# Substitutions in a minibinder directed at a copper(I)-binding protein

The target was a copper(I)-binding protein from Alphaproteobacteria, and the binder was a three-helix miniprotein of 65 residues.

Target sequence: MTSRRAFTLALGAALCLAAPLGAQGTATETLEIAGGFARASPKVASAGAGFMTIRSLGPADRLIGFRSPICEGPELHTHVNENGMMRMREVEAIEIPANGEAVLEPGGLHLMFIDLASQLVEGETVEVTLQFEQAGEVTLAIPVKGPGAMQ

Starting binder sequence: MENARRVSREAFRRYKGGENITPEEFRREFRKLMAQYPLTEEEKRLLEDPMEYRLDMIFQVPQVR

Here is the predicted structure of the unmutated complex.
Amino acid sequence: MTSRRAFTLALGAALCLAAPLGAQGTATETLEIAGGFARASPKVASAGAGFMTIRSLGPADRLIGFRSPICEGPELHTHVNENGMMRMREVEAIEIPANGEAVLEPGGLHLMFIDLASQLVEGETVEVTLQFEQAGEVTLAIPVKGPGAMQ
Amino acid sequence: MENARRVSREAFRRYKGGENITPEEFRREFRKLMAQYPLTEEEKRLLEDPMEYRLDMIFQVPQVR
């Protein structure tokens, strides 16, 4: 046993071990997902919203759906400006450009958690499994932030 | 509480893929739907209190102030 002392290894390994063991789907070989969060909801709410940035590390892809135990009707949505009024509209997919990104943000593209099974409570987390046309399923946990959170 | 959740769920579902609706029309239609269910006073309050939350979600106002 020589300078495997590069136990610096140990620090890096600890991070690596945490990532493979504790987290699913914040990065794959082709995608990097960051900045995820949901907004807290009232007790009786029909829907909630989730946001994140999805970057391709190479090939183009498409987010074609998602699922989560928090809701029964997962949908992909955007907001469109109609005569100065923003209005949400469902989309079939969100395009992830090759070597580019898709930004899901308040007032734009977003995840809709339709028919919430339980309240989105600030300080908790929500499990989301994203369904990509090329990369397949990617599971992550996103924090629930305040009802007006922008990030 | 089931009736309150049902009203909320049905109101939201009615507008996906449907005609354009204004915030005032949404309020009006939501209340018409509430009237079709035997809601307790607590249920009515739990549905009315988050009305602005629903409107902000559906009709997000640009964040310029």

The site on the target combined a loop, running from Ala40 to Ser46, with strands bearing Ala47, His79, Met85, Met88, Met112 and Ile114. All structures and binding effects described here were computed, and none was measured. Each mutant was compared with its parent, the best design at that point. Residues belong to the binder unless assigned to the target.

## N20D

Asn20, in the loop after helix 1, only grazed target Arg87. In this binder, N20D was predicted to leave binding essentially unaltered, and the parent was kept. Asp20 remained just as peripheral, probably too loosely placed for its charge to matter.

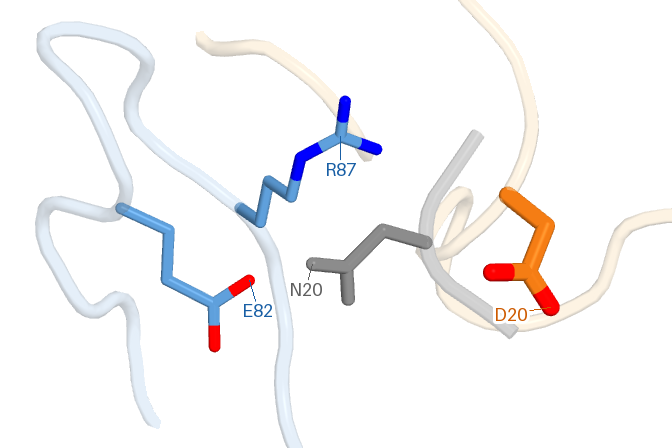
N20D beside target Glu82 and Arg87, with the old side chain in gray, the new one in orange and target residues in blue. Dashes in these pictures mark polar contacts in a single prediction; a bond that most other predictions lack is treated as absent in the text.

## L46N and Y53R

In helix 3, Leu46 rested on target Val44, while Tyr53 lay against target Ser41 and Pro42 and hydrogen-bonded to the backbone of target Ala47. With L46N and Y53R made, binding was expected to be comparable, and neither was adopted. Asn46 kept only marginal contact and Arg53 found no stable partner. The binder shifted, however, bringing Arg9 against target Ser46 and Lys16 against target His77, which may have compensated.

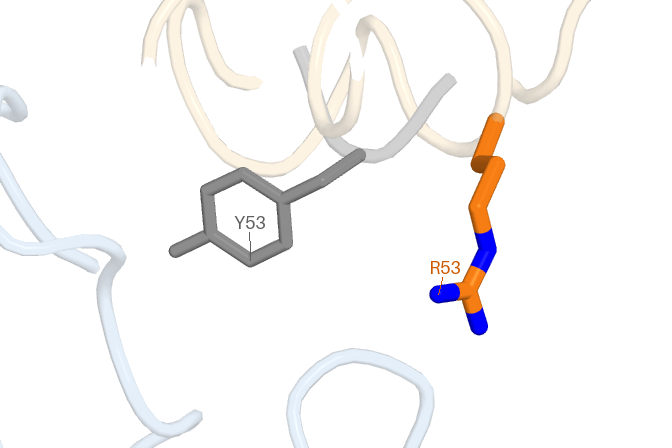
Y53R, with the old binder superimposed on the new pose and no target residue near enough to draw.

## R5L, P23N and F59V

Arg5 in helix 1 brushed target Val44, while Pro23 in helix 2 and Phe59 in helix 3 both met target Met85. The computed verdict on the R5L, P23N and F59V mutant was an impaired binder, and it was discarded. It could not be placed reliably on the target. Poorer hydrophobic cover of target Met85 was a possible cause, but no single substitution could be blamed.

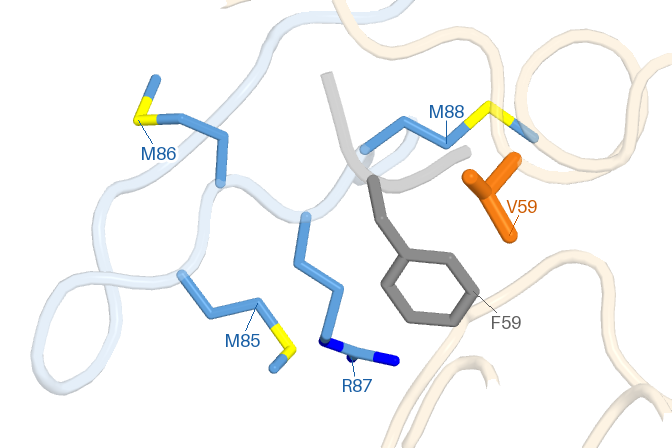
F59V, superimposed on the parent's pose, with target Met85, Met86, Arg87 and Met88.

## P50D and M57L

In helix 3, Pro50 touched target Pro42, and Met57 lay against target Ala47, Gly48 and Met112. Together, P50D and M57L were predicted to boost binding, and this mutant became the parent. Asp50 contacted target Val44 and Ala45, while Leu57 retained the contact with target Met112 and a backbone hydrogen bond to target His79. Removing proline may have relaxed the helix, or the less flexible leucine may have been easier to immobilize; the two effects were not separated.

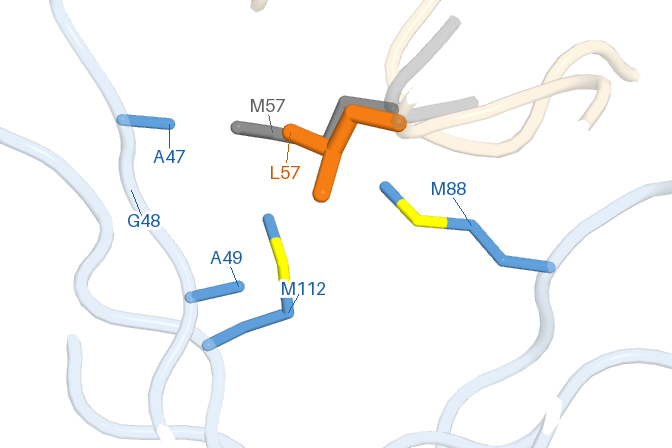
M57L with target Ala47, Gly48, Ala49, Met88 and Met112.

## R5L and E19L

Arg5 now leaned on target Val44 and hydrogen-bonded to the backbone of target Leu116, while the loop residue Glu19 scarcely reached target Arg87. With R5L and E19L made, predicted binding was far poorer, so the parent stood. Leu5 preserved the packing but could not supply the hydrogen bond, and Leu19 stayed peripheral. The lost bond, or the exposure of hydrophobic side chains in place of charged ones, may have been responsible.

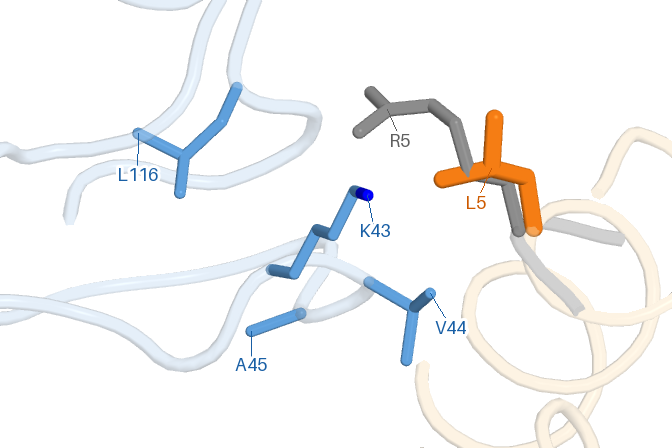
R5L with target Lys43, Val44, Ala45 and Leu116.

## Q63Y

Gln63, in the C-terminal tail, had no consistent partner on the target. The Q63Y mutant was computed to be an improved binder and was carried forward. Tyr63 settled against target Pro147, although Ile58 lost its backbone hydrogen bond to target Met88. Aromatic rings stack well on proline, which plausibly explained the gain.

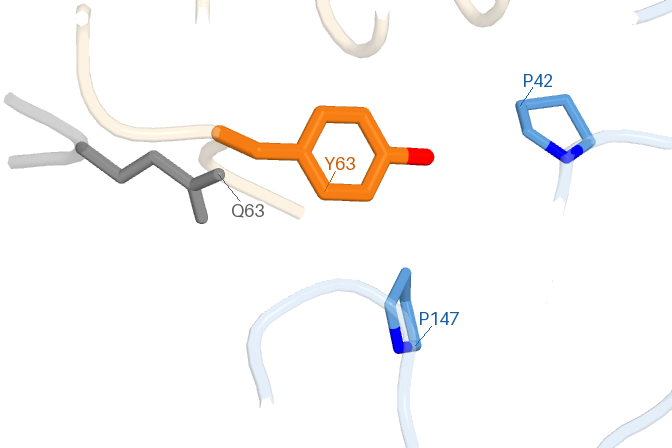
Q63Y with target Pro42 and Pro147, the old binder superimposed on the new pose.

## D49S, D50T and Q60M

In helix 3, Asp49 touched target Pro42, and Asp50 touched target Val44 and Ala45. Gln60, in the tail, hydrogen-bonded to target His79 and Gly107. In this binder, D49S, D50T and Q60M made little predicted difference and were not retained. Ser49 and Thr50 engaged the target loop less, while Met60 lost the hydrogen bonds but reached target Pro106. New bonds from Tyr53 to the backbone of target Arg39 and Ala40 may have balanced the losses.

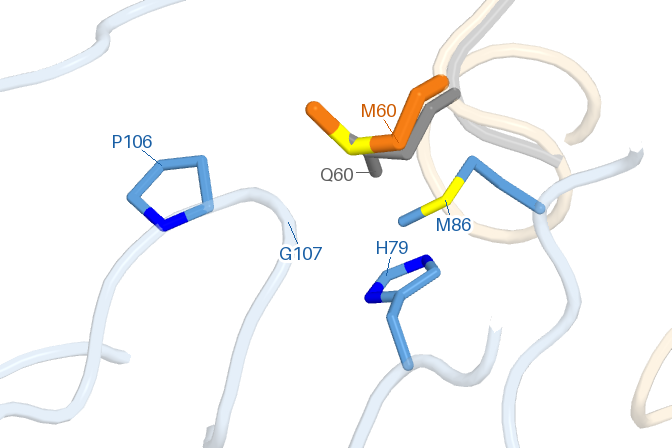
Q60M with target His79, Met86, Pro106 and Gly107.

## F12M, D50N and I58W

Phe12 in helix 1 covered target Ala47, Met112 and Ile114. In helix 3, Asp50 adjoined target Val44 and Ala45, and Ile58 rested on target Met88. With F12M, D50N and I58W made, binding was expected to be poorer, and the mutant was dropped. Asn50 kept the same neighbours, but Met12 withdrew from target Met112 and Ile114, which Trp58 now covered. Tryptophan may have been an inadequate stand-in for Phe12 on this hydrophobic patch, although no substitution was tested alone.

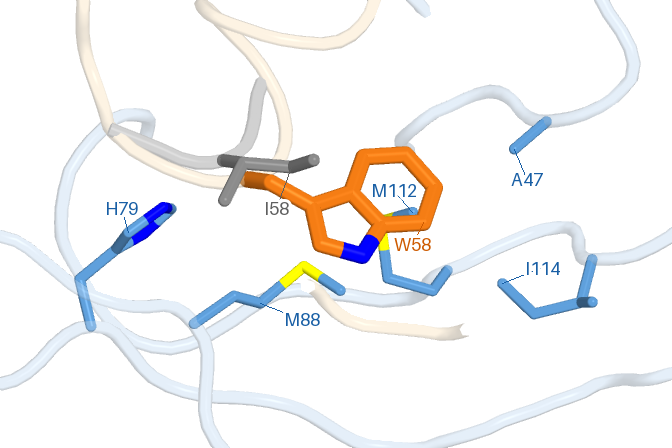
I58W with target Ala47, His79, Met88, Met112 and Ile114.

## D50V

Asp50 still lay against target Val44 and Ala45. The predicted verdict on D50V was an improved binder, which became the parent. Val50 held both contacts and added target Pro42, while Tyr53 gained hydrogen bonds to the backbone of target Arg39 and Ala40. In this background, a small hydrophobic side chain seemed to suit the nonpolar face of the loop better than a carboxylate.

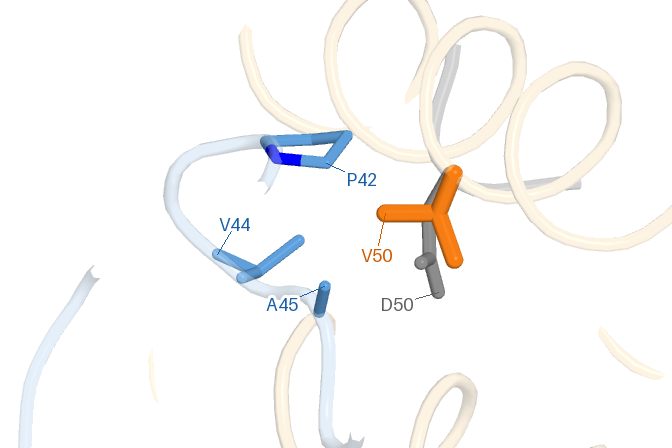
D50V with target Pro42, Val44 and Ala45.

## A4V, F59M and Y63F

Ala4 in helix 1 touched target Val44, Phe59 met target Met85, and Tyr63 lay on target Pro147. In this binder, A4V, F59M and Y63F were predicted to reduce binding sharply and were rejected. No reliable bound arrangement emerged, so contacts could not explain the loss. Crowding at position 4 and removal of the ring at position 59 were both candidates.

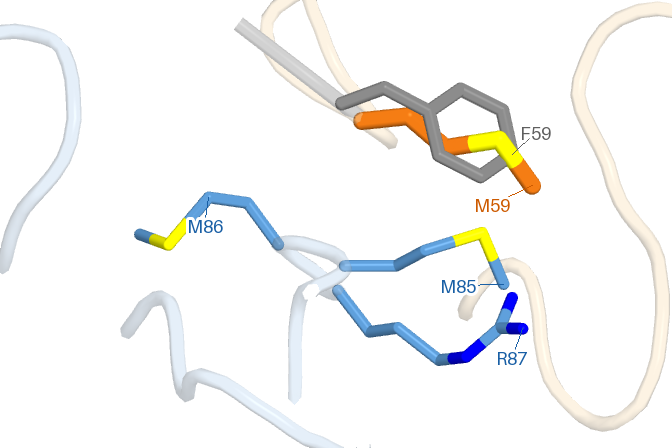
F59M with target Met85, Met86 and Arg87.

## S8V

Ser8, in helix 1, hydrogen-bonded to the backbone of target Val44 and Ser46. With S8V made, modelled binding was far poorer, and serine was kept. Val8 pressed against target Val44, Ala45 and Ser46 but had no hydroxyl to offer. It probably covered polar backbone groups without satisfying them, a cost that the extra packing did not repay.

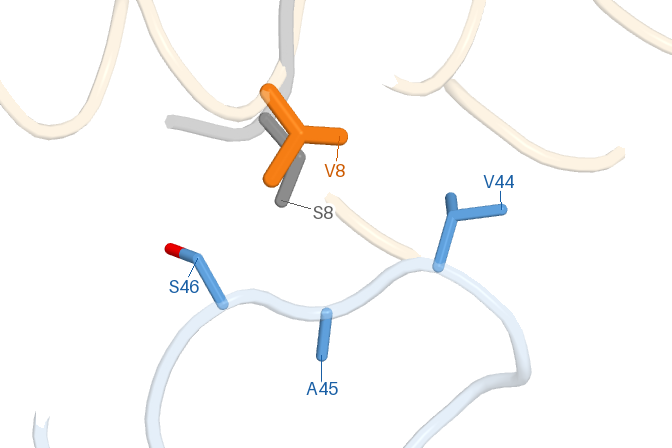
S8V with target Val44, Ala45 and Ser46.

## G17L, P23I and R54Q

The loop residue Gly17 shared a backbone hydrogen bond with target Met88, Pro23 touched target Met85, and Arg54 in helix 3 had no lasting contact. The G17L, P23I and R54Q mutant was computed to be an improved binder and replaced the parent. Leu17 merely skirted the target strands around Met88, Ile23 made no stable contact, and Gln54 grazed target Ser46. These contacts did not explain the gain. It may have been indirect, since Ser8 added a hydrogen bond to target Ser46, Met1 reached target Val44, and Arg9 met target Asp115.

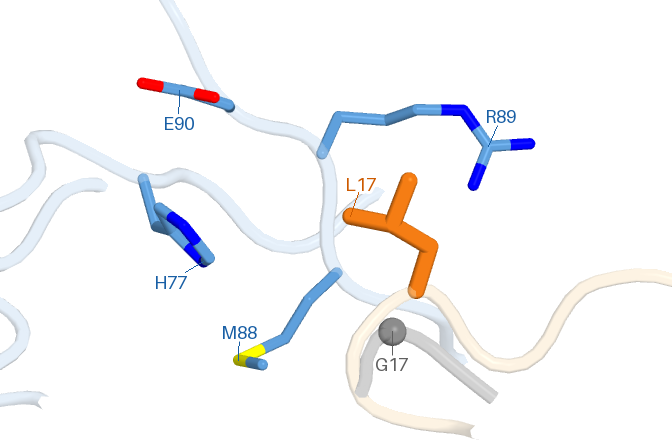
G17L with target His77, Met88, Arg89 and Glu90.

## S8M

Ser8 now bonded to the side chain of target Ser46 as well as to the loop backbone. In this binder, S8M was predicted to reduce binding greatly and was not kept. Met8 touched target Val44 but made none of these bonds, and Phe12 lost contact with target Met88. As with valine, hydrophobic contact apparently could not replace a small hydrogen-bonding group.

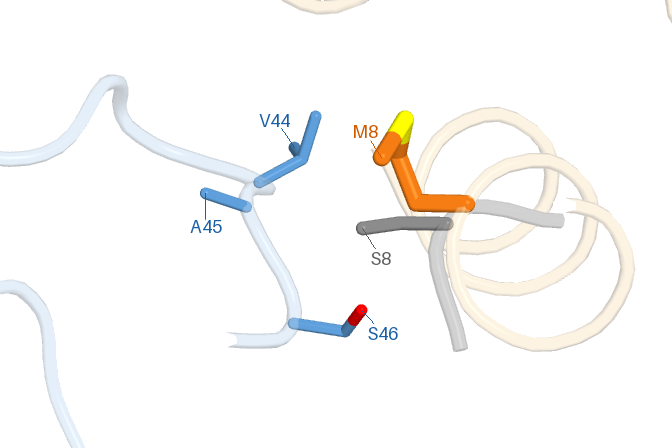
S8M with target Val44, Ala45 and Ser46.

## D49A

Asp49 made only glancing contact with target Pro42 in this parent. With D49A made, binding was expected to be poorer, so aspartate stayed. Ala49 had no regular partner, and Arg9 left target Asp115, although Val50 regained an earlier contact with target Pro42. These small changes offered no clear explanation.

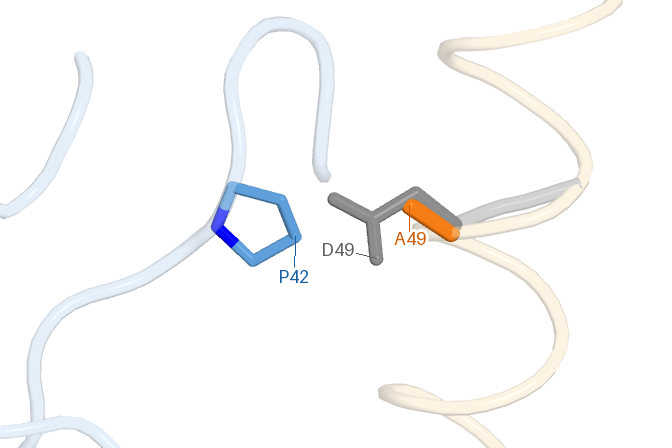
D49A with target Pro42.

## R5P, S8D and E19M

Arg5 lay on target Val44, Ser8 bonded to target Val44 and Ser46, and Glu19 rested against target Arg87. The computed verdict on R5P, S8D and E19M was a severely impaired binder, which was set aside. Its position on the target was uncertain. Proline may have distorted helix 1, and a charged aspartate could not donate hydrogen bonds as serine did, but the individual contributions were unresolved.

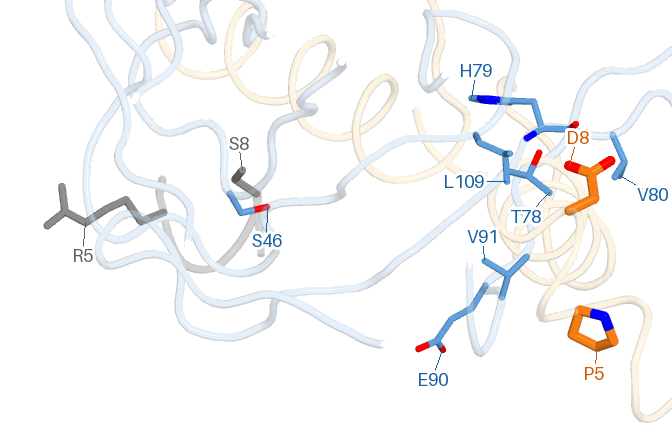
S8D and R5P, superimposed on the parent's pose, with target Ser46, Thr78, His79, Val80, Glu90, Val91 and Leu109.

## E19R

Glu19 lay against target Arg87 at the edge of the site. In this binder, E19R did not appreciably alter predicted binding, and the parent was retained. Arg19 only brushed the same residue. Tolerance of a charge reversal suggested that this pairing contributed little.

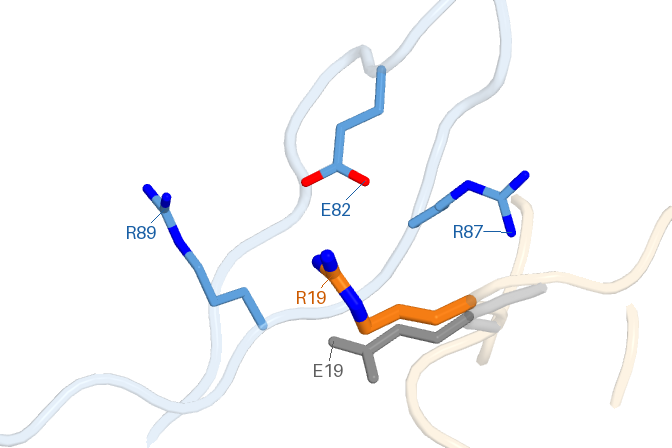
E19R with target Glu82, Arg87 and Arg89.

## V50D

Val50 touched target Val44 and Ala45 in this parent. With V50D made, binding was expected to be comparable, and valine remained. Asp50 kept the contact with target Val44, and Tyr63 gained one with target Pro42. The earlier advantage of valine may have depended on its own contact with target Pro42, which this parent already lacked.

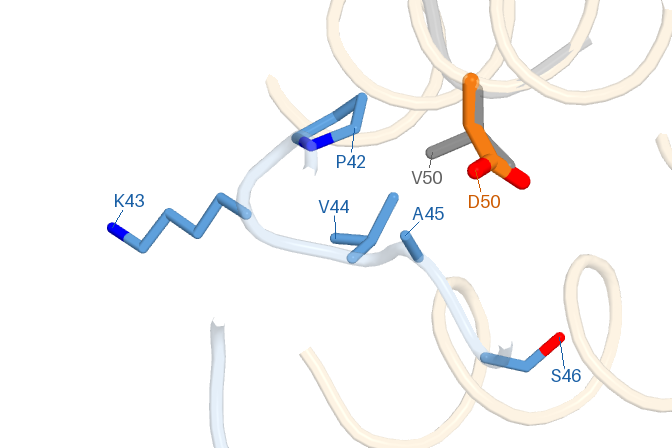
V50D with target Pro42, Lys43, Val44, Ala45 and Ser46.

## A4Y and L57F

Ala4 sat against target Val44, while Leu57 touched target Ala47 and bonded through its backbone to target His79. The A4Y and L57F mutant was predicted to be a greatly impaired binder and was discarded. Tyr4 still met target Val44, and Phe57 added target Gly48, Ala49 and Met112. However, Met1 and Arg5 lost target Val44, and Leu46 lost target Lys43. One or both rings may have pushed the binder away from the loop.

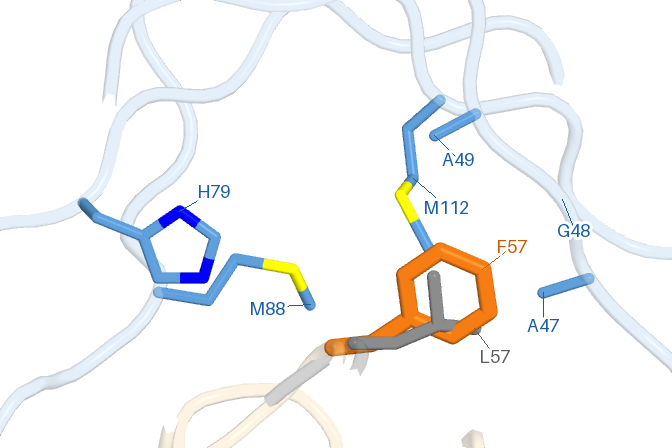
L57F with target Ala47, Gly48, Ala49, His79, Met88 and Met112.

## The final design: G17L, P23I, P50V, R54Q, M57L and Q63Y

The best design was the parent established by G17L, P23I and R54Q, which also inherited Val50, Leu57 and Tyr63. It was predicted to bind far better than the starting design, and its interface was modelled with confidence.

Final binder sequence: MENARRVSREAFRRYKLGENITIEEFRREFRKLMAQYPLTEEEKRLLEDVMEYQLDLIFQVPYVR

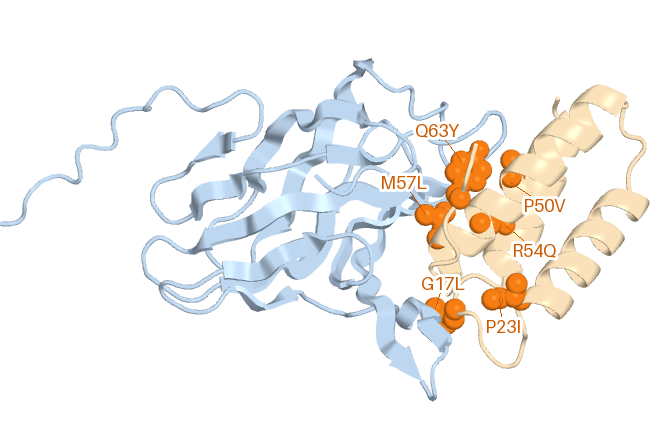
The final complex, with the target in pale blue, the binder in pale orange and side chains that differ from the start as orange spheres.

## What the predictions favored

The clearest preference was for serine at position 8, hydrogen-bonded to target Val44 and Ser46. Either hydrophobic replacement alone caused a large predicted loss. Single substitutions also supported tyrosine at position 63, against target Pro147, and aspartate over alanine at position 49. Valine at position 50 was preferable or equivalent to aspartate, depending on the background.

The hydrophobic part of the modelled interface rested on Phe12 over target Ala47, Met88, Met112 and Ile114, on Leu57 at target Ala47, and on Phe59 at target Met85. Here the evidence came only from combined substitutions, which favored keeping aromatic rings at positions 12 and 59, leucine at 57, and a small Ala4 together with Arg5 beside target Val44. Positions 19 and 20 each accepted a change of charge, while changes at 46, 53 and 60 were tolerated alongside rearranged contacts.

Overall, the predictions favored a binder that satisfied the backbone of the target loop and covered the neighbouring methionines. They argued against hydrophobic side chains at position 8 and, less directly, against removing Arg5, giving up the rings at 12 and 59, or adding bulk at 4 and 57.